User: The target is a Death-on-curing family protein from bacteria: MKRSIRWLTERMILAIHKDQINQSGGIHGIRDQGLLESALFRPQNLLNYDDRVHLLQLAAAYGYGIARNHPFVDGNKRIAFMAMYVFLGLNGYDFDATEEDVVARMLQLAAGKLNESELTNWLTEHARENPG
The first parent sequence, the design each mutation is made on until a better one replaces it, is this nanobody, numbered straight along the chain: QVQLVESGGGLVQAGGSLRLSCAASGLTILLYSLGWFRQAPGKEREFVAAIRINGSTKYADSVKGRFTISRDNSKNTQYLQMNSLKPEDTAVYYCAAESPYAYGEGGRNVYWGQGTQVTVSS

Structure prediction before any mutation:
């Protein structure tokens, strides 16, 4: 049974990238368009393979895919985190972790020291449904 | 640079309506939680209304049922529709946008407009 999920679009990701580079510095630009598209479609592919995939796993798939695929010239760690954060927000979850924890986790992810399942567990520990 | 500009304030008779607008530049409001606050002379700034990224809304008890916050992402603008206005609603109204988590920064920023005066006469 499918749920109504609000997916990230390329326009949203590009807006996130622009905002993050403008606020925190770095070089604008896409390094690899195909790898960007692959990372953005990956969560939908996961749901297509298994309709019981939890929304937090889909969020982790965005972050993992962007961090692994490195589609931007600069800011890929920041965009990987922000993609997860915005996706959760669009779908009614708050996220609350210390800034130090976020930085440490994203460094581990970029270094290949955090797998997708571990990333999902971290999101599960810090994400809460917003009592509407 | 981020700029939020309010408009639509003014003088209105009690029971009347106003629609405030807040146009944004330097940020894409689609990505932000948005809100309105107000400040009467000699008082602290108080919460009025907020709208989250997913479209859910919250209102202060004093305005619930009378005020409606909305957003138009295509125009990069948020709105506050104020109906059944009372003299107690007289204040400077400020729009706000709360930035997404700023990776490596040390916190979230709240961007503020310069304010627009709303005066409700009896």
């Amino acid at each position: 049974m499918k749920r109504s999920i609000r997916w990230l679009t390329e326009r949203m990701i590009l807006a996130i990238h622009k905002d993050q580079i403008n606020q925190s510095g770095g070089i604008h630009g896409i390094r690899d368009q195909g790898l960007l598209e692959s990372a953005l479609f990956r969560p939908q592919n996961l749901l297509n393979y298994d309709d019981r995939v939890h929304l937090l796993q889909l969020a982790a798939a965005y972050g993992y895919g962007i961090a692994r695929n490195h589609p931007f010239v600069d800011g890929n760690k920041r965009i990987a985190f922000m993609a997860m954060y915005v996706f959760l927000g669009l779908n009614g979850y708050d996220f609350d972790a210390t800034e130090e924890d976020v930085v440490a986790r994203m460094l581990q992810l970029a270094a290949g020291k955090l797998n997708e399942s571990e990333l999902t567990n971290w999101l599960t520990e810090h994400a809460r449904e917003n009592p509407g | 640079q981020v700029q939020l500009v309010e408009s639509g304030g003014g003088l209105v008779q009690a029971g009347g309506s106003l629609r405030l607008s807040c146009a944004a530049s330097g940020l894409t409001i689609l990505l932000y939680s948005l809100g309105w606050f107000r400040q009467a002379p000699g008082k602290e700034r108080e919460f009025v209304a907020a709208i989250r990224i997913n479209g859910s809304t919250k209102y202060a008890d004093s305005v619930k049922g009378r005020f409606t916050i909305s957003r138009d992402n295509s125009k990069n603008t948020q709105y506050l529709q104020m109906n059944s206005l009372k003299p107690e609603d007289t204040a400077v109204y400020y729009c706000a946008a709360e930035s997404p988590y700023a990776y490596g920064e040390g916190g979230r920023n709240v961007y503020w407009g310069q304010g627009t005066q709303v005066t409700v006469s009896s």
All structures and effects discussed here are computed by a prediction model, not measured, and may not reflect real binding.

User: Trial 1 is L27E, in CDR1. Would L27E strengthen how the binder grips the target?

Expert: No, it is predicted to weaken the grip. In the parent sequence, L27 sits at the edge of the interface, only just reaching the target's D19. With E27 the model no longer places the binder confidently, so no new contact can be read. One likely reason is charge: glutamate brings a negative side chain towards an aspartate, which is also negative. The parent sequence stays as it was.

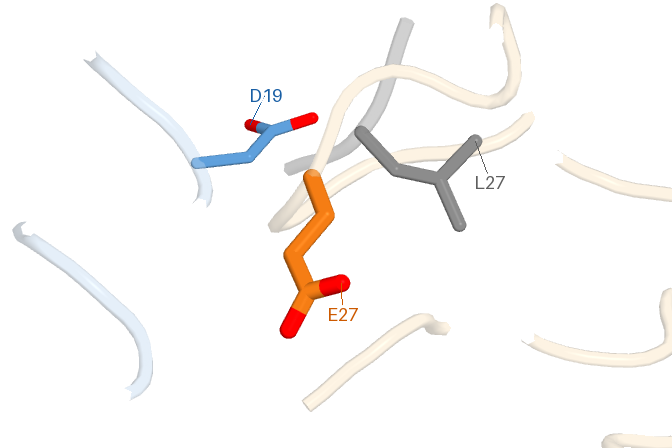
L27E in close-up, with the old side chain in gray, the new one in orange and the target's D19 in blue. In every panel, a dashed line is a polar contact in that particular model; the discussion ignores those that don't recur across predictions.

User: Trial 2 pairs L27V with R52E, which is in CDR2. Might this variant be expected to bind the target more poorly?

Expert: Yes, poorer binding is expected. R52 forms a salt bridge with the target's D94, while L27 has only its slight contact with D19. Neither new side chain has a trustworthy placement. R52E probably turns an attraction into a repulsion, since glutamate and D94 are both negative, but the trial can't separate its effect from that of L27V. Neither mutation is kept.

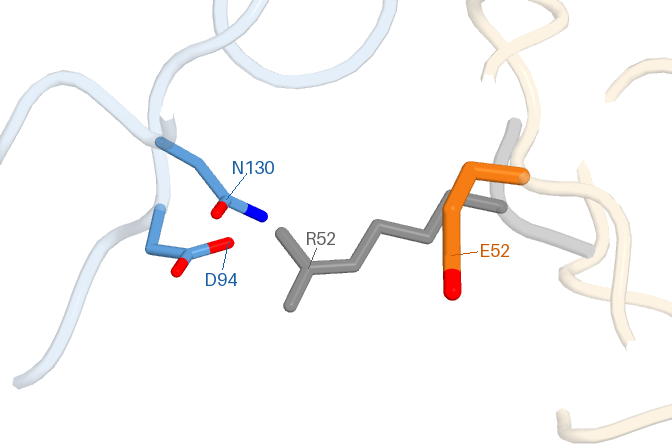
R52E in close-up, with the target's D94 and N130.

User: Trial 3 combines N54Q in CDR2 with G107N in CDR3. Does this pair hurt the binder's binding?

Expert: No, it is predicted to help. N54 starts with a backbone H-bond to the target's R6 and lies against L90. The binder then shifts in the model, and Q54 instead rests on G89, G92 and D94, with an H-bond to D94. G107 gives up its backbone H-bond to E99, and N107 makes no steady contact of its own. Elsewhere, L30 now meets V86 and I53 meets Y85, while Y32 loses its H-bond to Q23. The longer, polar glutamine may suit D94, but the two mutations came together and the whole pose moved, so neither can claim the gain. Both carry forward into the parent sequence.

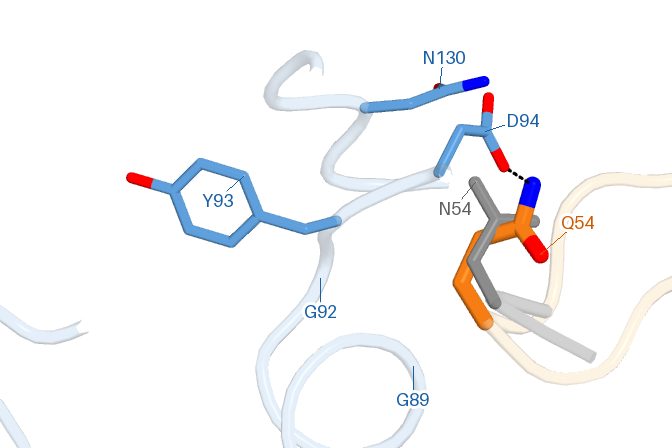
N54Q in close-up, with the target's G89, G92, Y93, D94 and N130.

User: Trial 4 is Q54Y with Y103I, in CDR2 and CDR3. Is binding to the target preserved in this variant?

Expert: No, it is predicted to be reduced. In the new parent sequence, Y103 lies across the target's K77, R78, F81, V102, V103 and M106, and its backbone H-bonds to E99. Q54 holds D94. The model is unsure of the variant's pose, so what replaces these contacts is unknown. Isoleucine is smaller than tyrosine and has no ring, so it may cover less of that broad patch; Q54Y could equally be to blame. The parent sequence keeps Q54 and Y103.

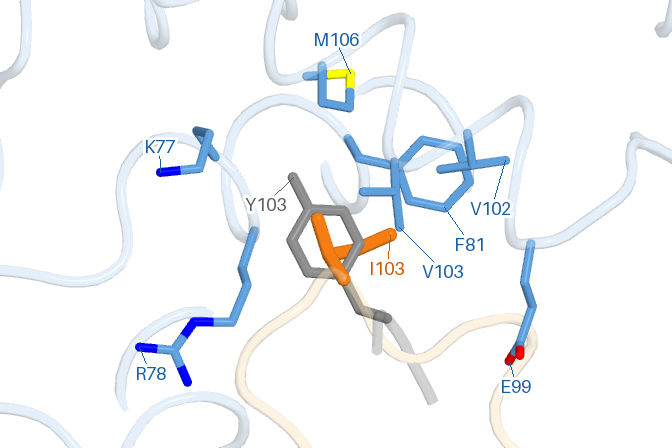
Y103I in close-up, with the target's K77, R78, F81, E99, V102, V103 and M106.

User: Trial 5 is L31H, in CDR1. Would L31H strengthen how the binder grips the target?

Expert: No, predicted binding stays roughly where it was. L31 packs against the target's I16, D19 and M82. H31 still touches I16 and M82 and adds an H-bond to D19. Meanwhile, the backbone H-bonds from G26 to Q23 and from T28 to D19 disappear. The new polar contact is probably offset by those losses. L31 stays in the parent sequence.

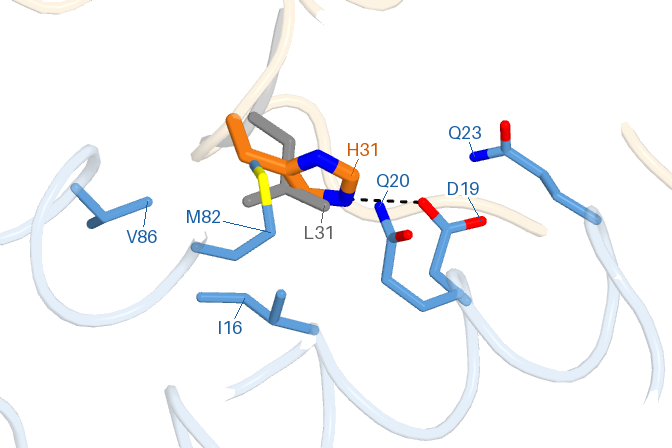
L31H in close-up, with the target's I16, D19, Q20, Q23, M82 and V86.

User: Trial 6 is L27Y with Y101L, the second of these in CDR3. Might this variant be expected to bind the target more poorly?

Expert: Yes, much poorer binding is expected. Y101 is deeply involved in the parent sequence: it packs against the target's F81, Y85, F95, E99 and V102, and its side chain H-bonds to the backbone of A97. L27 only grazes D19 and Q23. The variant's pose is not reliable enough to show new contacts. Leucine is greasy but has neither the ring nor the hydroxyl of tyrosine, which may be why it falls short, though L27Y could share the blame. Neither mutation is adopted.

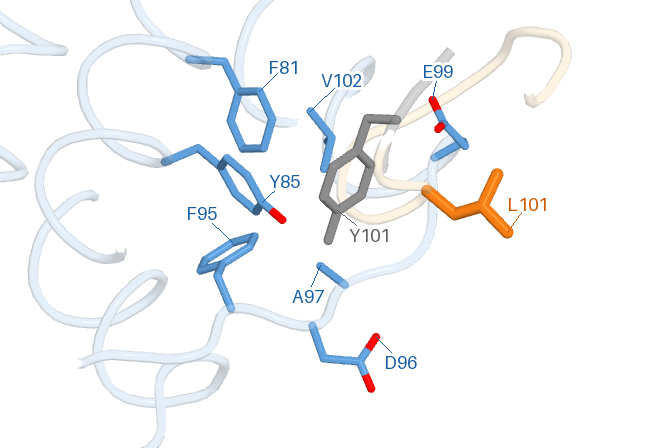
Y101L in close-up, with the target's F81, Y85, F95, D96, A97, E99 and V102.

User: Trial 7 changes the same CDR3 position alone: Y101K. Does Y101K hurt the binder's binding?

Expert: Yes, it is predicted to hurt binding badly. The contacts at stake are the same: the packing on F81, Y85, F95, E99 and V102, and the H-bond to A97's backbone. Again the model offers no dependable pose. Lysine has no aromatic ring, and its charge is probably unwelcome among F81, Y85 and F95. Here nothing else changed, so the loss belongs to this position. Y101 stays.

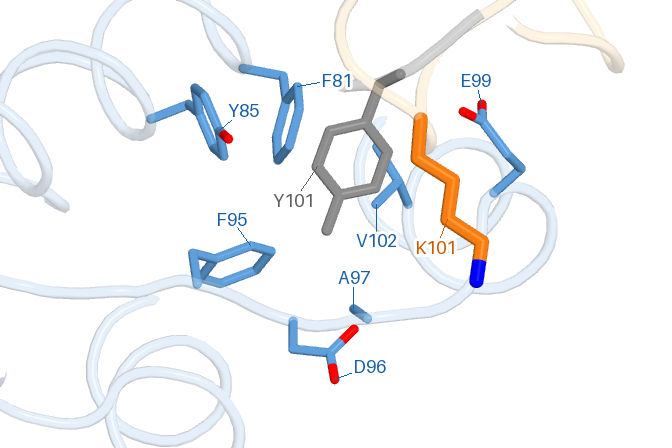
Y101K in close-up, with the target's F81, Y85, F95, D96, A97, E99 and V102.

User: Trial 8 joins G55K in CDR2 to Y111I in CDR3. Is binding to the target preserved in this variant?

Expert: No, the model expects it to be reduced. Y111 makes an H-bond to the target's Q23, whereas G55 merely comes near G132 at the target's tail. Neither replacement is placed with confidence. Isoleucine's side chain can't form an H-bond, so losing the one to Q23 is a plausible cause, but G55K was not tested apart from it. The parent sequence is unchanged.

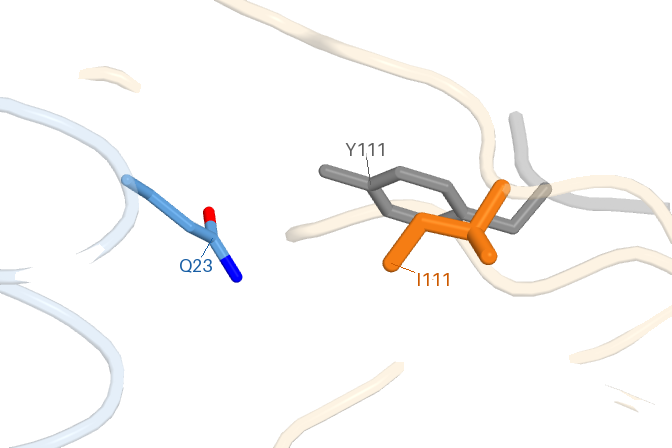
Y111I in close-up, with the target's Q23.

User: Trial 9 returns to CDR2 with Q54D. Would Q54D strengthen how the binder grips the target?

Expert: Yes, it is predicted to strengthen binding by a large margin. Q54 rests on G89, G92 and D94 and H-bonds to D94. The pose shifts, and D54 now has backbone H-bonds to R6 and G89 and packs against L90. T28 also gains an H-bond to D19, and L31 reaches A15 and V86, although Y101 no longer touches Y85. A negative side chain close to the positive R6, and no longer engaged with the negative D94, may well be favorable. D54 joins N107 in the parent sequence.

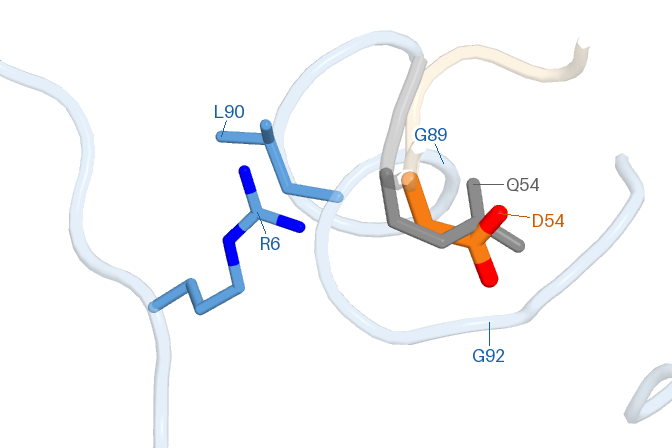
Q54D in close-up, with the target's R6, G89, L90 and G92.

User: Trial 10 is E105G, in CDR3. Might E105G be expected to bind the target more poorly?

Expert: Yes, far poorer binding is expected. Yet E105 has no steady contact with the target, and G105 only skims E99, so the contacts don't explain the size of the drop. Glycine is the most flexible residue and might loosen the loop, but that is a guess. E105 remains.

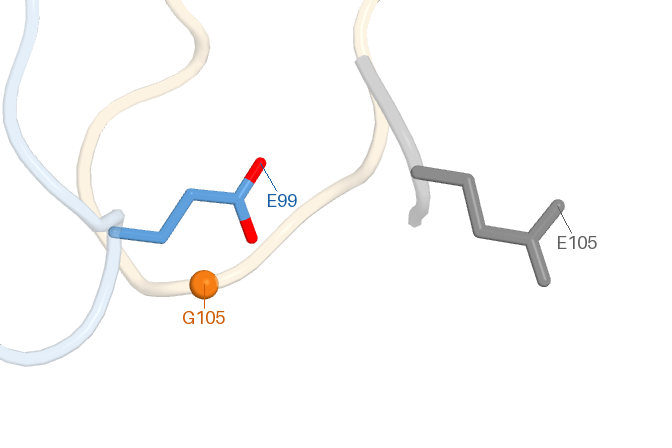
E105G in close-up, with the target's E99.

User: Trial 11 is L30V, in CDR1. Does L30V hurt the binder's binding?

Expert: No, predicted binding is essentially unchanged. L30 has only a marginal contact with the target's M12, and V30 has no steady one. P100 picks up contact with F81. Trading one greasy side chain for a smaller one probably matters little where so little is touched. L30 is retained.

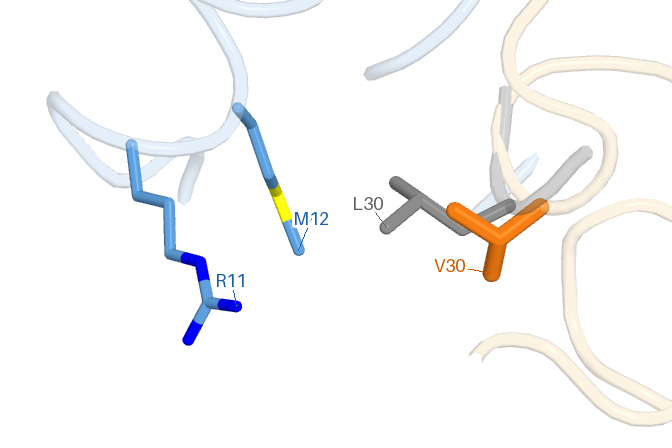
L30V in close-up, with the target's R11 and M12.

User: Trial 12 puts L30E together with Y103R. Is binding to the target preserved in this variant?

Expert: Preserved and improved, according to the model. L30 barely meets M12, but E30 forms a salt bridge with the target's R11. Y103, which lost its steady contacts when the pose shifted in trial 9, becomes an arginine that just reaches T98. A102 also packs against A97. The pairing of opposite charges at E30 and R11 is the clearest new contact, though the gain belongs to the two mutations jointly. Both enter the parent sequence.

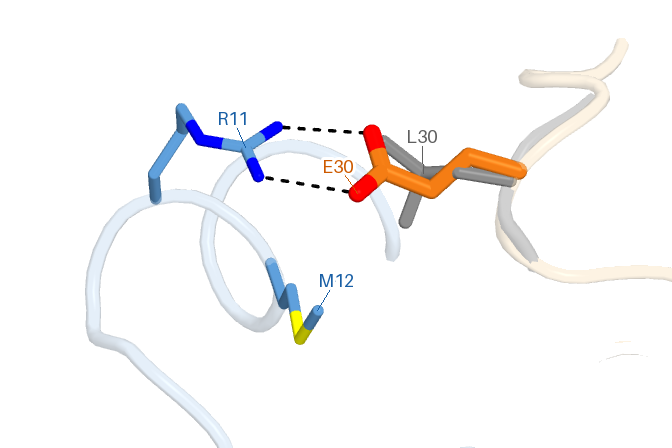
L30E in close-up, with the target's R11 and M12.

User: Trial 13 is I53W in CDR2 with P100I in CDR3. Would this pair strengthen how the binder grips the target?

Expert: No, it is predicted to weaken the grip severely. I53 packs against the target's Y85, G89 and L90, and P100 against F81, M82 and Y85. The variant has no pose the model trusts. Both replacements are greasy, so lost greasiness is not the issue; tryptophan's bulk may not fit beside Y85 and L90, but the pair leaves the cause open. I53 and P100 stay.

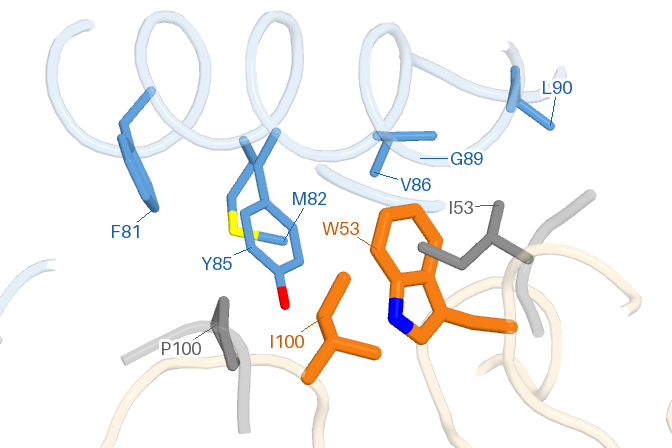
I53W and P100I in close-up, with the target's F81, M82, Y85, V86, G89 and L90.

User: Trial 14 is R108M, in CDR3. Might R108M be expected to bind the target more poorly?

Expert: No, binding should be similar. R108's side chain H-bonds to the backbone of the target's F95, and M108 has no steady contact. A102 also lets go of D96 and A97. In exchange, Y32 H-bonds to D19 and R52 forms a salt bridge with D94, which probably balances the losses. R108 is kept.

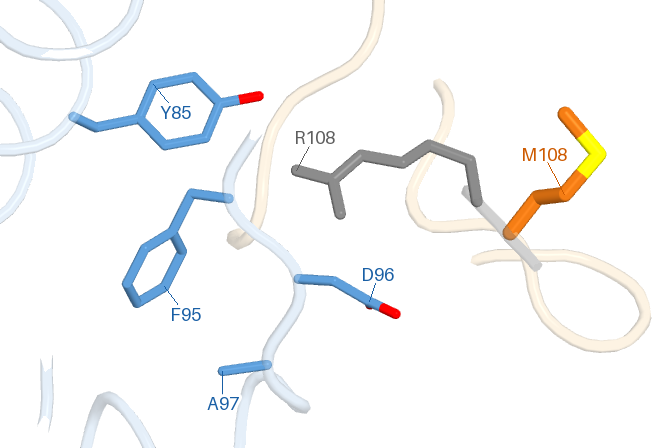
R108M in close-up, with the target's Y85, F95, D96 and A97.

User: Trial 15 is D54E, in CDR2. Does D54E hurt the binder's binding?

Expert: No, the prediction is about the same. E54 keeps both the backbone H-bond to R6 and the packing on L90, while R52 gains a salt bridge with D94. Glutamate carries the same charge as aspartate on a slightly longer side chain, which likely explains why so little changes. D54 stays.

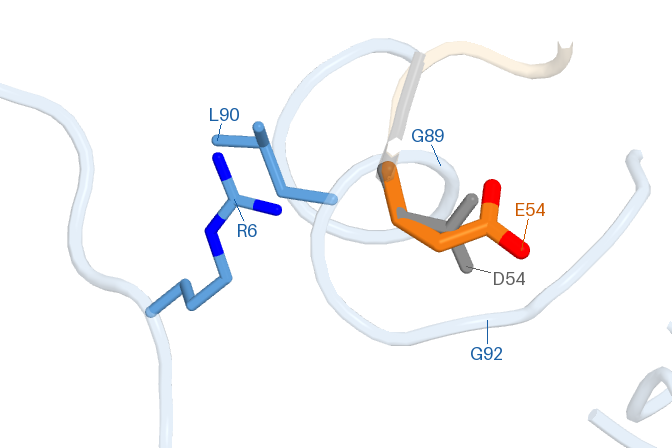
D54E in close-up, with the target's R6, G89, L90 and G92.

User: Which design is best overall?

Expert: It is the parent sequence as it stood after trial 12, carrying L30E, N54D, Y103R and G107N, and it is predicted to bind far better than the starting nanobody: QVQLVESGGGLVQAGGSLRLSCAASGLTIELYSLGWFRQAPGKEREFVAAIRIDGSTKYADSVKGRFTISRDNSKNTQYLQMNSLKPEDTAVYYCAAESPYARGEGNRNVYWGQGTQVTVSS

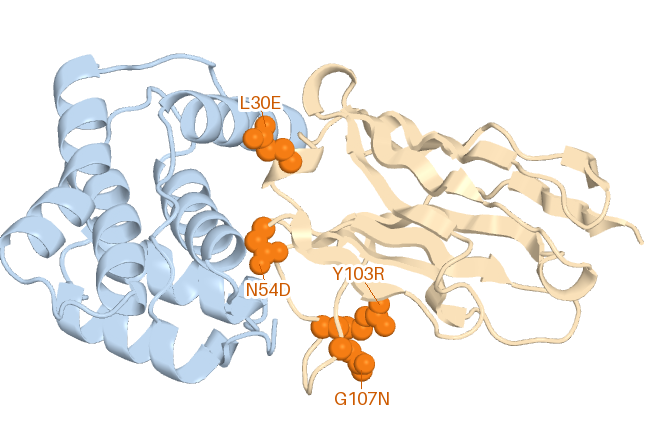
The whole complex, with the target in pale blue, the binder in pale orange and the side chains that differ from the start as orange spheres.

User: What does this target want from a binder?

Expert: The predictions favor a greasy, partly aromatic core with well-placed charges around it. Y101 is the firmest lesson: it sits by F81, E99 and V102, and lysine alone costs a great deal there. Leucine also fails, though in a pair. I53 and P100 cover Y85, L90, M82 and F81, and are best left alone, since changing both is predicted to be very costly.

Position 54, near R6 and L90, favors an acid: aspartate far outdoes glutamine, and glutamate matches it. At position 30, an acid can pair with R11, though its benefit was seen only alongside Y103R. Position 52 seems to want a positive side chain near D94, and glutamate is best avoided, with the doubt that it was tried only in a pair.

L27 should stay, as glutamate alone weakens predicted binding. So should E105, for reasons the contacts don't show. Y111 is worth keeping for Q23, though it too was tested only in a pair. Positions 31 and 108 are more forgiving: histidine and methionine, respectively, leave the prediction about level.